Researcher: The target is a DNA-binding MarR family transcriptional regulator from Actinoplanes, possibly just one domain of it: MSSGANPLALEKQVGYALSLASRAVVAVYRPLLTAVGLTHAQYLVMLALWQHGPMSVRRLGRLLQHDSGTLSPLLQRLEALGFVRRDRDPADQRGVTVTVTAEGYVLRSRVESIPSAVQDRLGMPVEEIEHLHAVLGDVVAVARSAASEETPR

The starting design is a 71-residue minibinder: SSEAESILSRLLRSPDPESREAAEKIRAARRAGGPGSREYKFAITEAVDDAIFNESEDLEAFSELYRLADQ

The two are predicted to dock like this:
């Protein structure tokens, strides 16, 4: 009789599992971020800018996997909150550079405990989280390479 | 009922479980603080930002809720 494995079972699809994991982890962040008035998407943008410094909207979109048009409303809201400013590139009118303001750097200290608070709520040892992060990085790299490959002929 | 209530009702029935969860949070915030409250607007903003990052098919509906709440 069958071995019990159904390769088409929804719960066995790696892509579905990744979607569930992402949503579940983000849900742990939400109450902590609500306390400081940030959405999770806003938090990710600020993390990128704090780490890498000023960058174009196009480069930010590449880093976060979203195009410039998709990010524009989110960046407008962050600018209205006073955490970033957007400046047109005088040499390229289509270029927009995003820079963290002084108030945006003050925000960094208000959220610096969030990563450890999330880790505590997950209850996962640091070593498991670091291993998971490494595995996910490899998966992303392999999947991107596979998606961009042309079929050999 | 308003345009916002109509959109929210549709989102509460969305086939996307994340959209339904976001709609429930928006409804809860509206009941708790009212349609003019900061809690209501924040819940909608969070739904829009999540829909952007998740490439949700419901992004336009959440964006319209945001527009109506900003009036």
């Amino acid at each position: 009789m069958s071995s019990g494995a159904n390769p088409l079972a929804l719960e066995k699809q790696v892509g579905y599992a990744l979607s569930l994991a992402s949503r579940a982890v983000v849900a742990v962040y939400r109450p902590l971020l609500t306390a400081v008035g940030l959405t999770h998407a806003q938090y990710l943008v600020m993390l990128a800018l704090w780490q890498h410094g000023p960058m174009s909207v196009r480069r930010l979109g590449r880093l976060l996997q979203h195009d410039s048009g998709t990010l524009s409303p989110l960046l407008q809201r962050l600018e209205a909150l006073g955490f970033v400013r957007r400046d047109r590139d005088p040499a390229d009118q289509r270029g927009v550079t995003v820079t963290v303001t002084a108030e945006g750097y003050v925000l960094r200290s208000r959220v610096e405990s969030i990563p450890s608070a999330v880790q505590d709520r997950l209850g996962m040892p640091v070593e498991e989280i670091e291993h998971l992060h490494a595995v996910l990085g490899d998966v992303v790299a392999v999947a991107r390479s596979a998606a961009s490959e042309e079929t050999p002929r | 009922s308003s345009e916002a209530e109509s959109i929210l009702s549709r989102l509460l029935r969305s086939p996307d479980p994340e959209s339904r969860e976001a709609a429930e949070k928006i409804r809860a915030a509206r009941r708790a603080g009212g349609p003019g409250s900061r809690e209501y607007k924040f819940a909608i903003t969070e739904a829009v930002d999540d829909a952007i990052f998740n490439e949700s098919e419901d992004l336009e509906a959440f964006s319209e809720l945001y527009r109506l709440a900003d009036q």

Where does it sit?

Modeller: On a mostly helical site. Target Ala41, Leu44, Leu71 and Leu74 form a hydrophobic patch beside His66, a loop carries Gly37, Leu38 and Thr39, and Arg23, Arg30 and Arg77 supply positive charge. The binder meets this mainly through helix 3, with additions from helices 2 and 4. Every structure and outcome here is a prediction, untested by experiment.

Researcher: What does E46T do, in the binder's helix 3?

Modeller: Computed binding goes down. Glu46 forms a salt bridge with target Arg30 and packs against it and Thr39. Threonine, short and neutral, only grazes them, which probably explains the loss. The starting sequence remains the working design.

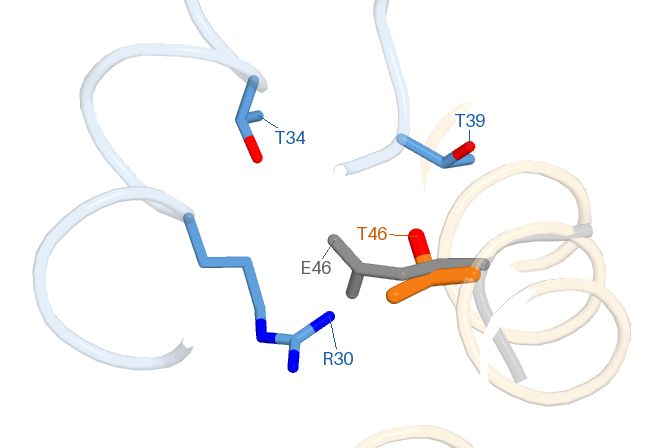
E46T with target Arg30, Thr34 and Thr39; close-ups show the old side chain in gray, the new in orange and target residues in blue. Here and below, any dashes link polar atoms that lie close in one sampled model; only those that persist from model to model count as bonds in the text.

Researcher: And E55D, in the loop after that helix?

Modeller: Computed binding is essentially unchanged. Glu55 only brushes target Gln65 and His66, and aspartate brushes His66 alone. Shortening such a peripheral side chain seems to matter little, and Glu55 stays.

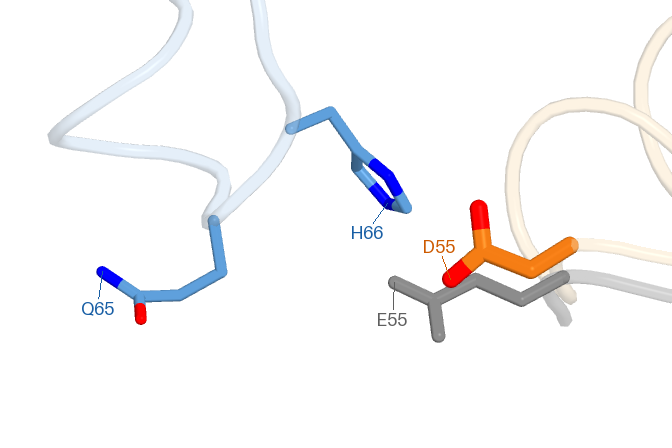
E55D with target Gln65 and His66.

Researcher: What about F42W, D49N and E55I together?

Modeller: Computed binding goes down sharply, and the variant has no reliable placement on the target. In the working design, Phe42 lies against target Thr34 and the Gly37 to Thr39 loop. Asp49 hydrogen-bonds to Thr39, packs against Ala41 and Leu74, and forms a salt bridge with Arg77. A bulkier ring or the lost charge could be responsible, but this variant cannot separate them from the loop mutation.

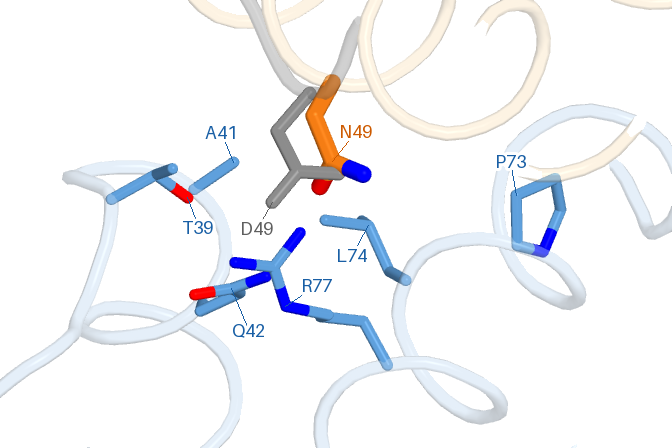
D49N with target Thr39, Ala41, Gln42, Pro73, Leu74 and Arg77.

Researcher: How does the combination of I52E, F53D and E55D fare?

Modeller: There is a large drop in computed binding, again without a dependable pose. Binder Ile52 normally rests on target Thr70, and Phe53 on Ala41, Leu44, His66, Leu71 and Leu74. E55D is harmless alone, so the likely cause is placing charges on this largely nonpolar surface, where they would shed water with little in return.

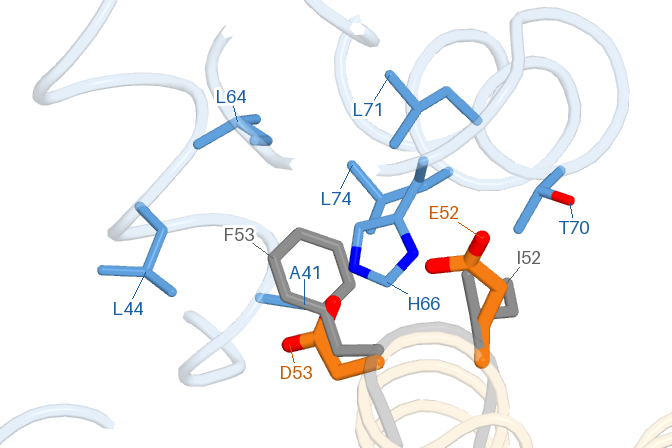
F53D and I52E laid onto the earlier design's pose, with target Ala41, Leu44, Leu64, His66, Thr70, Leu71 and Leu74.

Researcher: What happens with D50W, in helix 3?

Modeller: It takes computed binding down. Asp50 pairs with target Arg30, whereas tryptophan finds no lasting contact. The backbone of binder Phe53 gains a hydrogen bond to His66, apparently too little to offset the missing salt bridge.

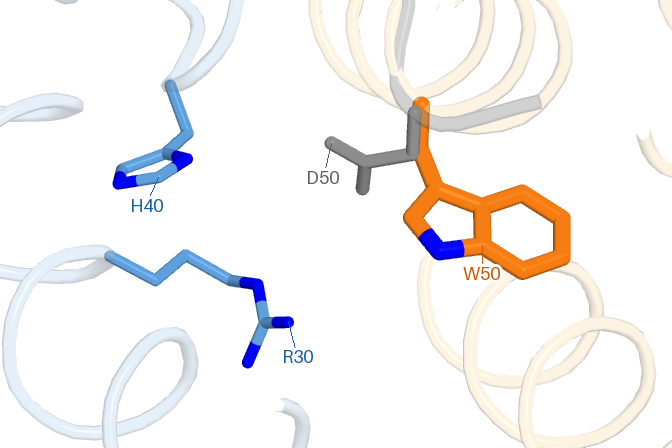
D50W with target Arg30 and His40.

Researcher: And T45K, on the same helix?

Modeller: Computed binding goes down steeply, and the binder can no longer be placed with confidence. Thr45 makes only glancing contact with target Thr39, Gln42 and Arg77. A long, positive lysine may crowd that spot or be repelled by Arg77, so even a lightly touching position can restrict what fits. The working design is still the starting one.

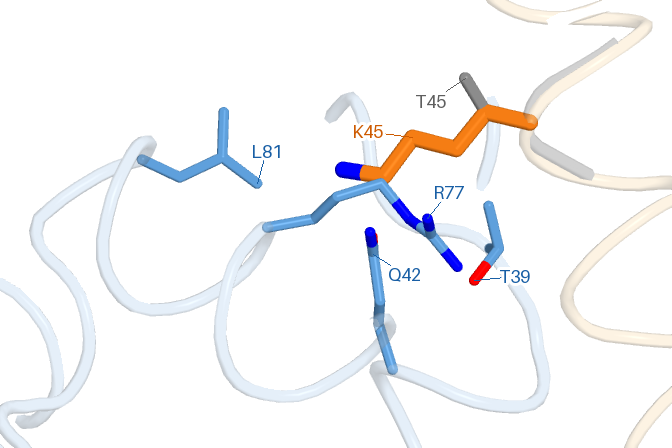
T45K laid onto the earlier design's pose, with target Thr39, Gln42, Arg77 and Leu81.

Researcher: What does S63N do, in the binder's helix 4?

Modeller: Computed binding goes up. Neither serine nor asparagine holds a steady contact with the target here, so the contacts do not explain the gain. Asn63 joins the working design.

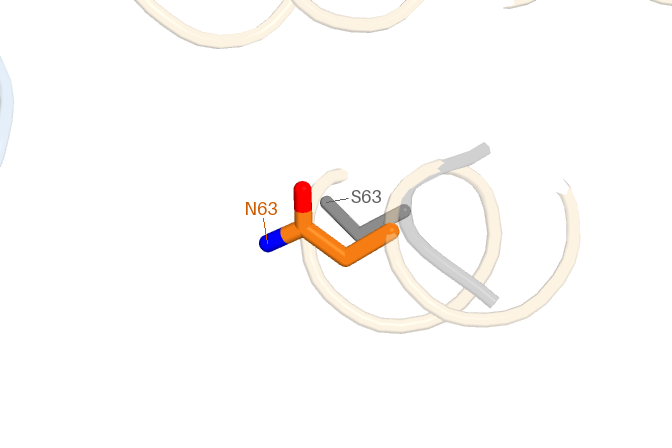
S63N, with no target residue near enough to draw.

Researcher: What about F53W, at the hydrophobic patch?

Modeller: With that, computed binding goes up. Tryptophan keeps phenylalanine's contacts with target Ala41, Leu44, His66 and Leu74, trades Leu71 for Leu64, and hydrogen-bonds to His66 through its backbone. Binder Ile52 now also packs against Pro73 and Leu74, while Asp49 loses its packing on Ala41. The broader ring probably fills the patch better and shifts how the helix sits. Trp53 is carried forward.

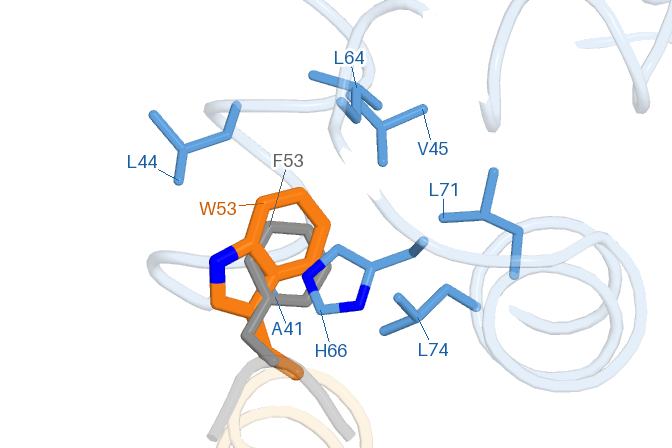
F53W with target Ala41, Leu44, Val45, Leu64, His66, Leu71 and Leu74.

Researcher: And W53L at that position?

Modeller: Computed binding goes down a long way. Leucine keeps target Ala41, His66 and the backbone hydrogen bond, but loses Leu44, Leu64 and Leu74. Binder Ile52 gives up Pro73 and Leu74, although Asp49 regains Ala41. Being hydrophobic seems insufficient: the patch appears to need the reach of a large ring. Trp53 stays.

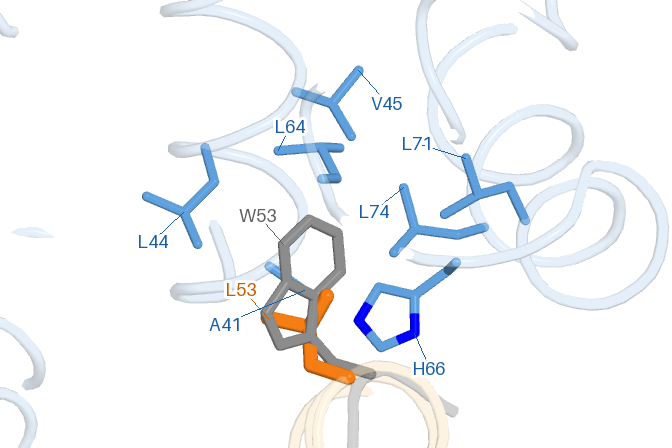
W53L with target Ala41, Leu44, Val45, Leu64, His66, Leu71 and Leu74.

Researcher: What comes of R10E, V48A and L59A, in helices 1, 3 and 4?

Modeller: Together they send computed binding up. Binder positions 10 and 59 have no stable target contact before or after, and position 48 just grazes Arg77 either way. The new contact is elsewhere, a hydrogen bond from binder Asn63 to target Arg77. Smaller side chains might let helix 4 settle differently, and a more negative binder might suit this arginine-rich site, but no single mutation can take the credit. All three enter the working design.

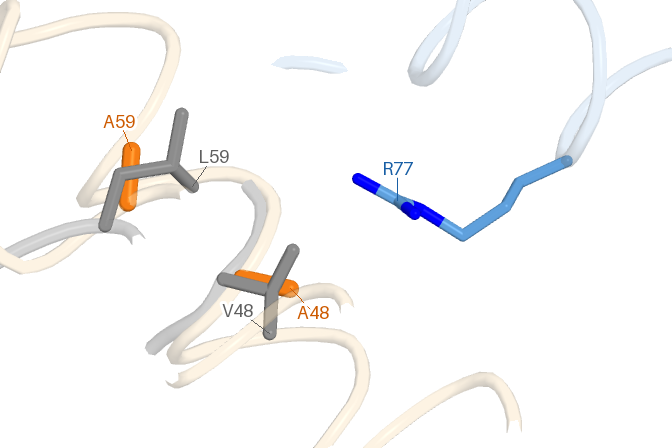
V48A and L59A with target Arg77.

Researcher: How about F42E, T45W and I52M, all in helix 3?

Modeller: Computed binding goes down markedly. Glu42 loses the ring's hold on the target loop and only skims Thr34. Binder Thr45 by now packs against Thr39, which tryptophan hardly reaches, and Met52 keeps Pro73 but loses Thr70. Binder Glu46 also comes away from Thr39. Packing loosens along the helix, though each mutation's share is unclear.

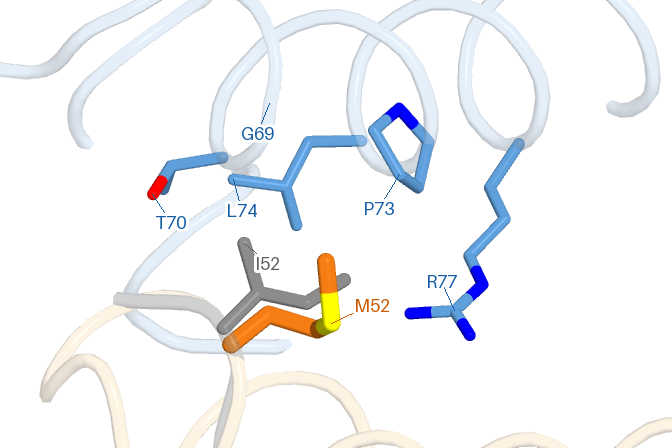
I52M with target Gly69, Thr70, Pro73, Leu74 and Arg77.

Researcher: And D49N with E55S and Y66F?

Modeller: The fall in computed binding is large. In the working design, Asp49 hydrogen-bonds to target Thr39 and Gln42 and pairs with Arg77. Asparagine keeps the Thr39 bond and the packing on Leu74, but loses Gln42 and offers Arg77 only a hydrogen bond. Ser55 loses a faint touch on His66, while binder Phe66 packs against Arg77 as tyrosine does. The lost charge is the main suspect, though this variant does not isolate it.

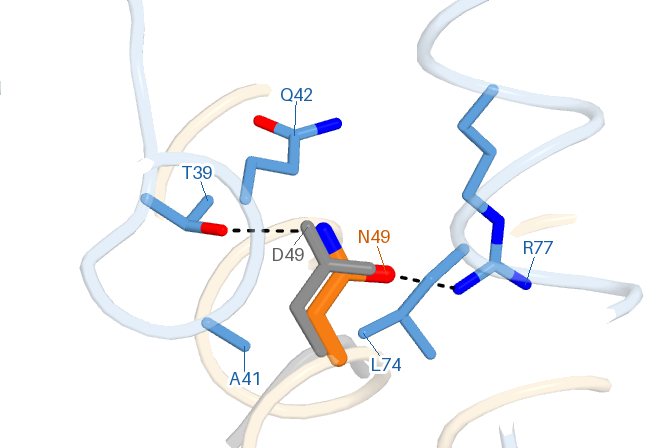
D49N with target Thr39, Ala41, Gln42, Leu74 and Arg77.

Researcher: What do A48I, N63K and Y66E do, around target Arg77?

Modeller: They bring computed binding down substantially. Ile48 now packs against Arg77, and binder Glu66 replaces the ring's packing with a salt bridge. Lys63, however, loses asparagine's hydrogen bond and has no steady contact. That loss, the added positive charge or the missing ring could each contribute. A new salt bridge evidently does not guarantee a better design.

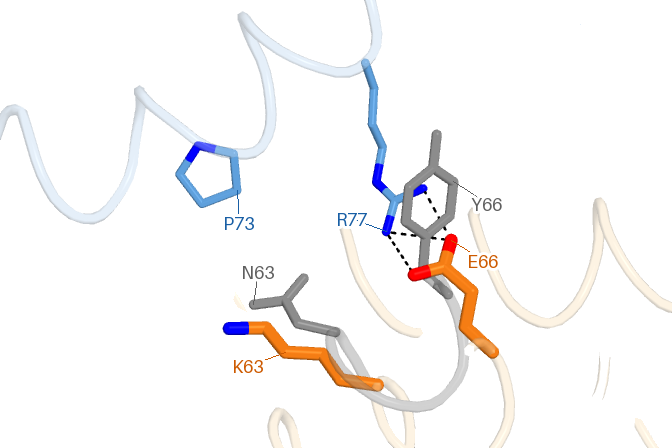
Y66E and N63K with target Pro73 and Arg77.

Researcher: What about F42M, E46L and Y66F?

Modeller: Computed binding goes down. Met42 retains only target Gly37 from the surface that phenylalanine covers. Leu46 still packs against Arg30 and Thr39 but cannot form the salt bridge, and binder Phe66 keeps its contact with Arg77. Binder Lys25 no longer lies near the like-charged Arg30, but that relief seems outweighed by the lost packing, the lost charge pair, or both.

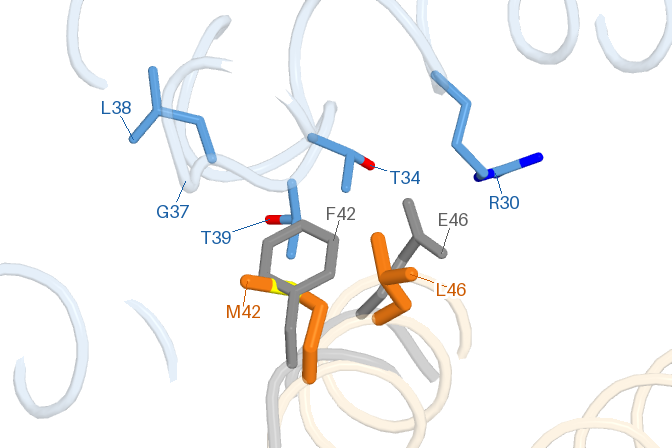
F42M and E46L with target Arg30, Thr34, Gly37, Leu38 and Thr39.

Researcher: And D49L, I52L and W53N together?

Modeller: Computed binding goes down heavily, with no trustworthy pose. Leucine cannot supply Asp49's hydrogen bonds or salt bridge, and small, polar asparagine is unlikely to cover the patch under Trp53. Either could be enough, so little can be inferred about Leu52, which replaces the isoleucine resting on target Thr70 and Pro73.

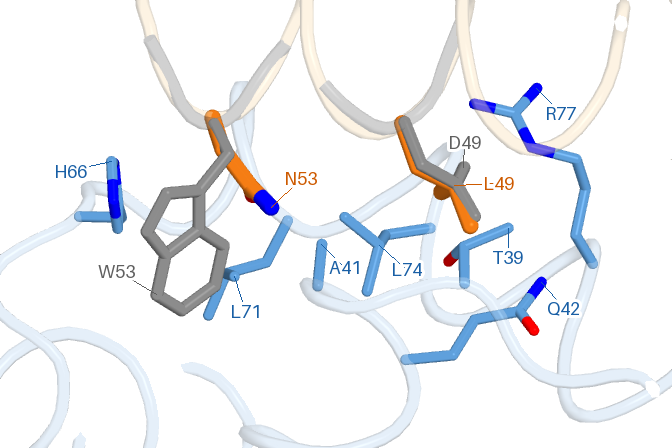
W53N and D49L laid onto the earlier design's pose, with target Thr39, Ala41, Gln42, His66, Leu71, Leu74 and Arg77.

Researcher: What does D49F do alone?

Modeller: It drives computed binding far down, and the binder's placement becomes uncertain. Phenylalanine puts a bulky, uncharged ring where aspartate engages target Thr39, Gln42 and Arg77. Those polar groups presumably lose their partner and may be crowded too.

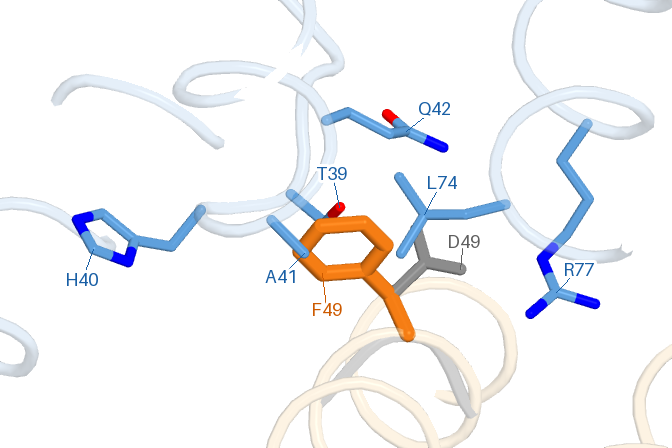
D49F laid onto the earlier design's pose, with target Thr39, His40, Ala41, Gln42, Leu74 and Arg77.

Researcher: And D49N alone?

Modeller: Computed binding again goes down by a wide margin. Asparagine is nearly aspartate's size, hydrogen-bonds to target Thr39 and Arg77, and still packs against Leu74. Yet the salt bridge, the Gln42 bond and the packing on Thr39 are gone. This points to the negative charge itself, and suggests D49N could account for the drops in both combinations containing it. Asp49 stays.

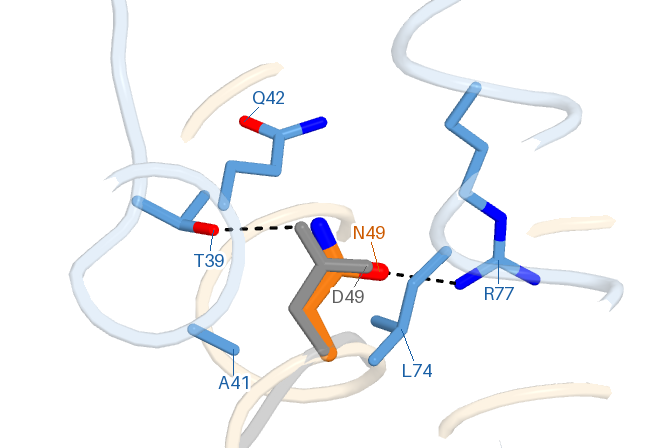
D49N alone, with target Thr39, Ala41, Gln42, Leu74 and Arg77.

Researcher: Which design comes out best overall?

Modeller: The one carrying R10E, V48A, F53W, L59A and S63N. Its computed binding is far above the start's, and its interface is predicted with confidence.

Its sequence is: SSEAESILSELLRSPDPESREAAEKIRAARRAGGPGSREYKFAITEAADDAIWNESEDAEAFNELYRLADQ

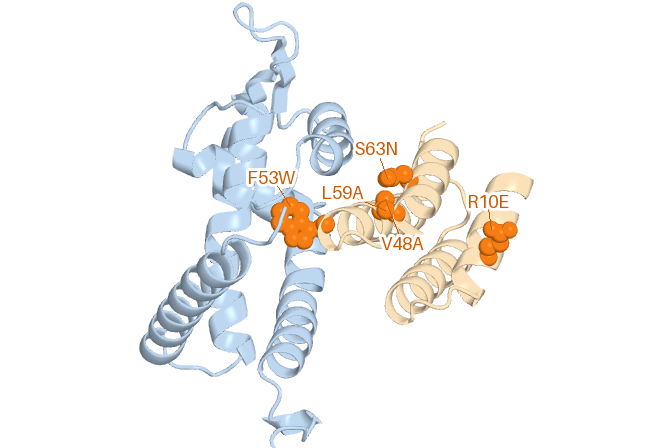
The final complex, with the target pale blue, the binder pale orange and side chains that differ from the start as orange spheres.

Researcher: So what does this target want from a binder?

Modeller: The predictions favor a helix combining a large aromatic side chain with well-placed acids. Binder position 53 does best with tryptophan, followed by phenylalanine, on the patch around target Leu44 and Leu74. Position 49 favors aspartate, facing Thr39, Gln42 and Arg77, and Glu46 and Asp50 both pair with Arg30.

Phe42 on the target loop, Ile52 beside Thr70 and Pro73, and Tyr66 against Arg77 look worth keeping, although they change only in combinations. Binder Asn63 adds a hydrogen bond to Arg77, and Glu18, never varied, pairs with Arg23. Glu10, Ala48 and Ala59 help as a set.

The predictions argue against neutralizing the acids at 46, 49 and 50, even with a close mimic like asparagine at 49. They also disfavor lysine at 45, near Arg77, and smaller or charged side chains in place of the ring on the hydrophobic patch.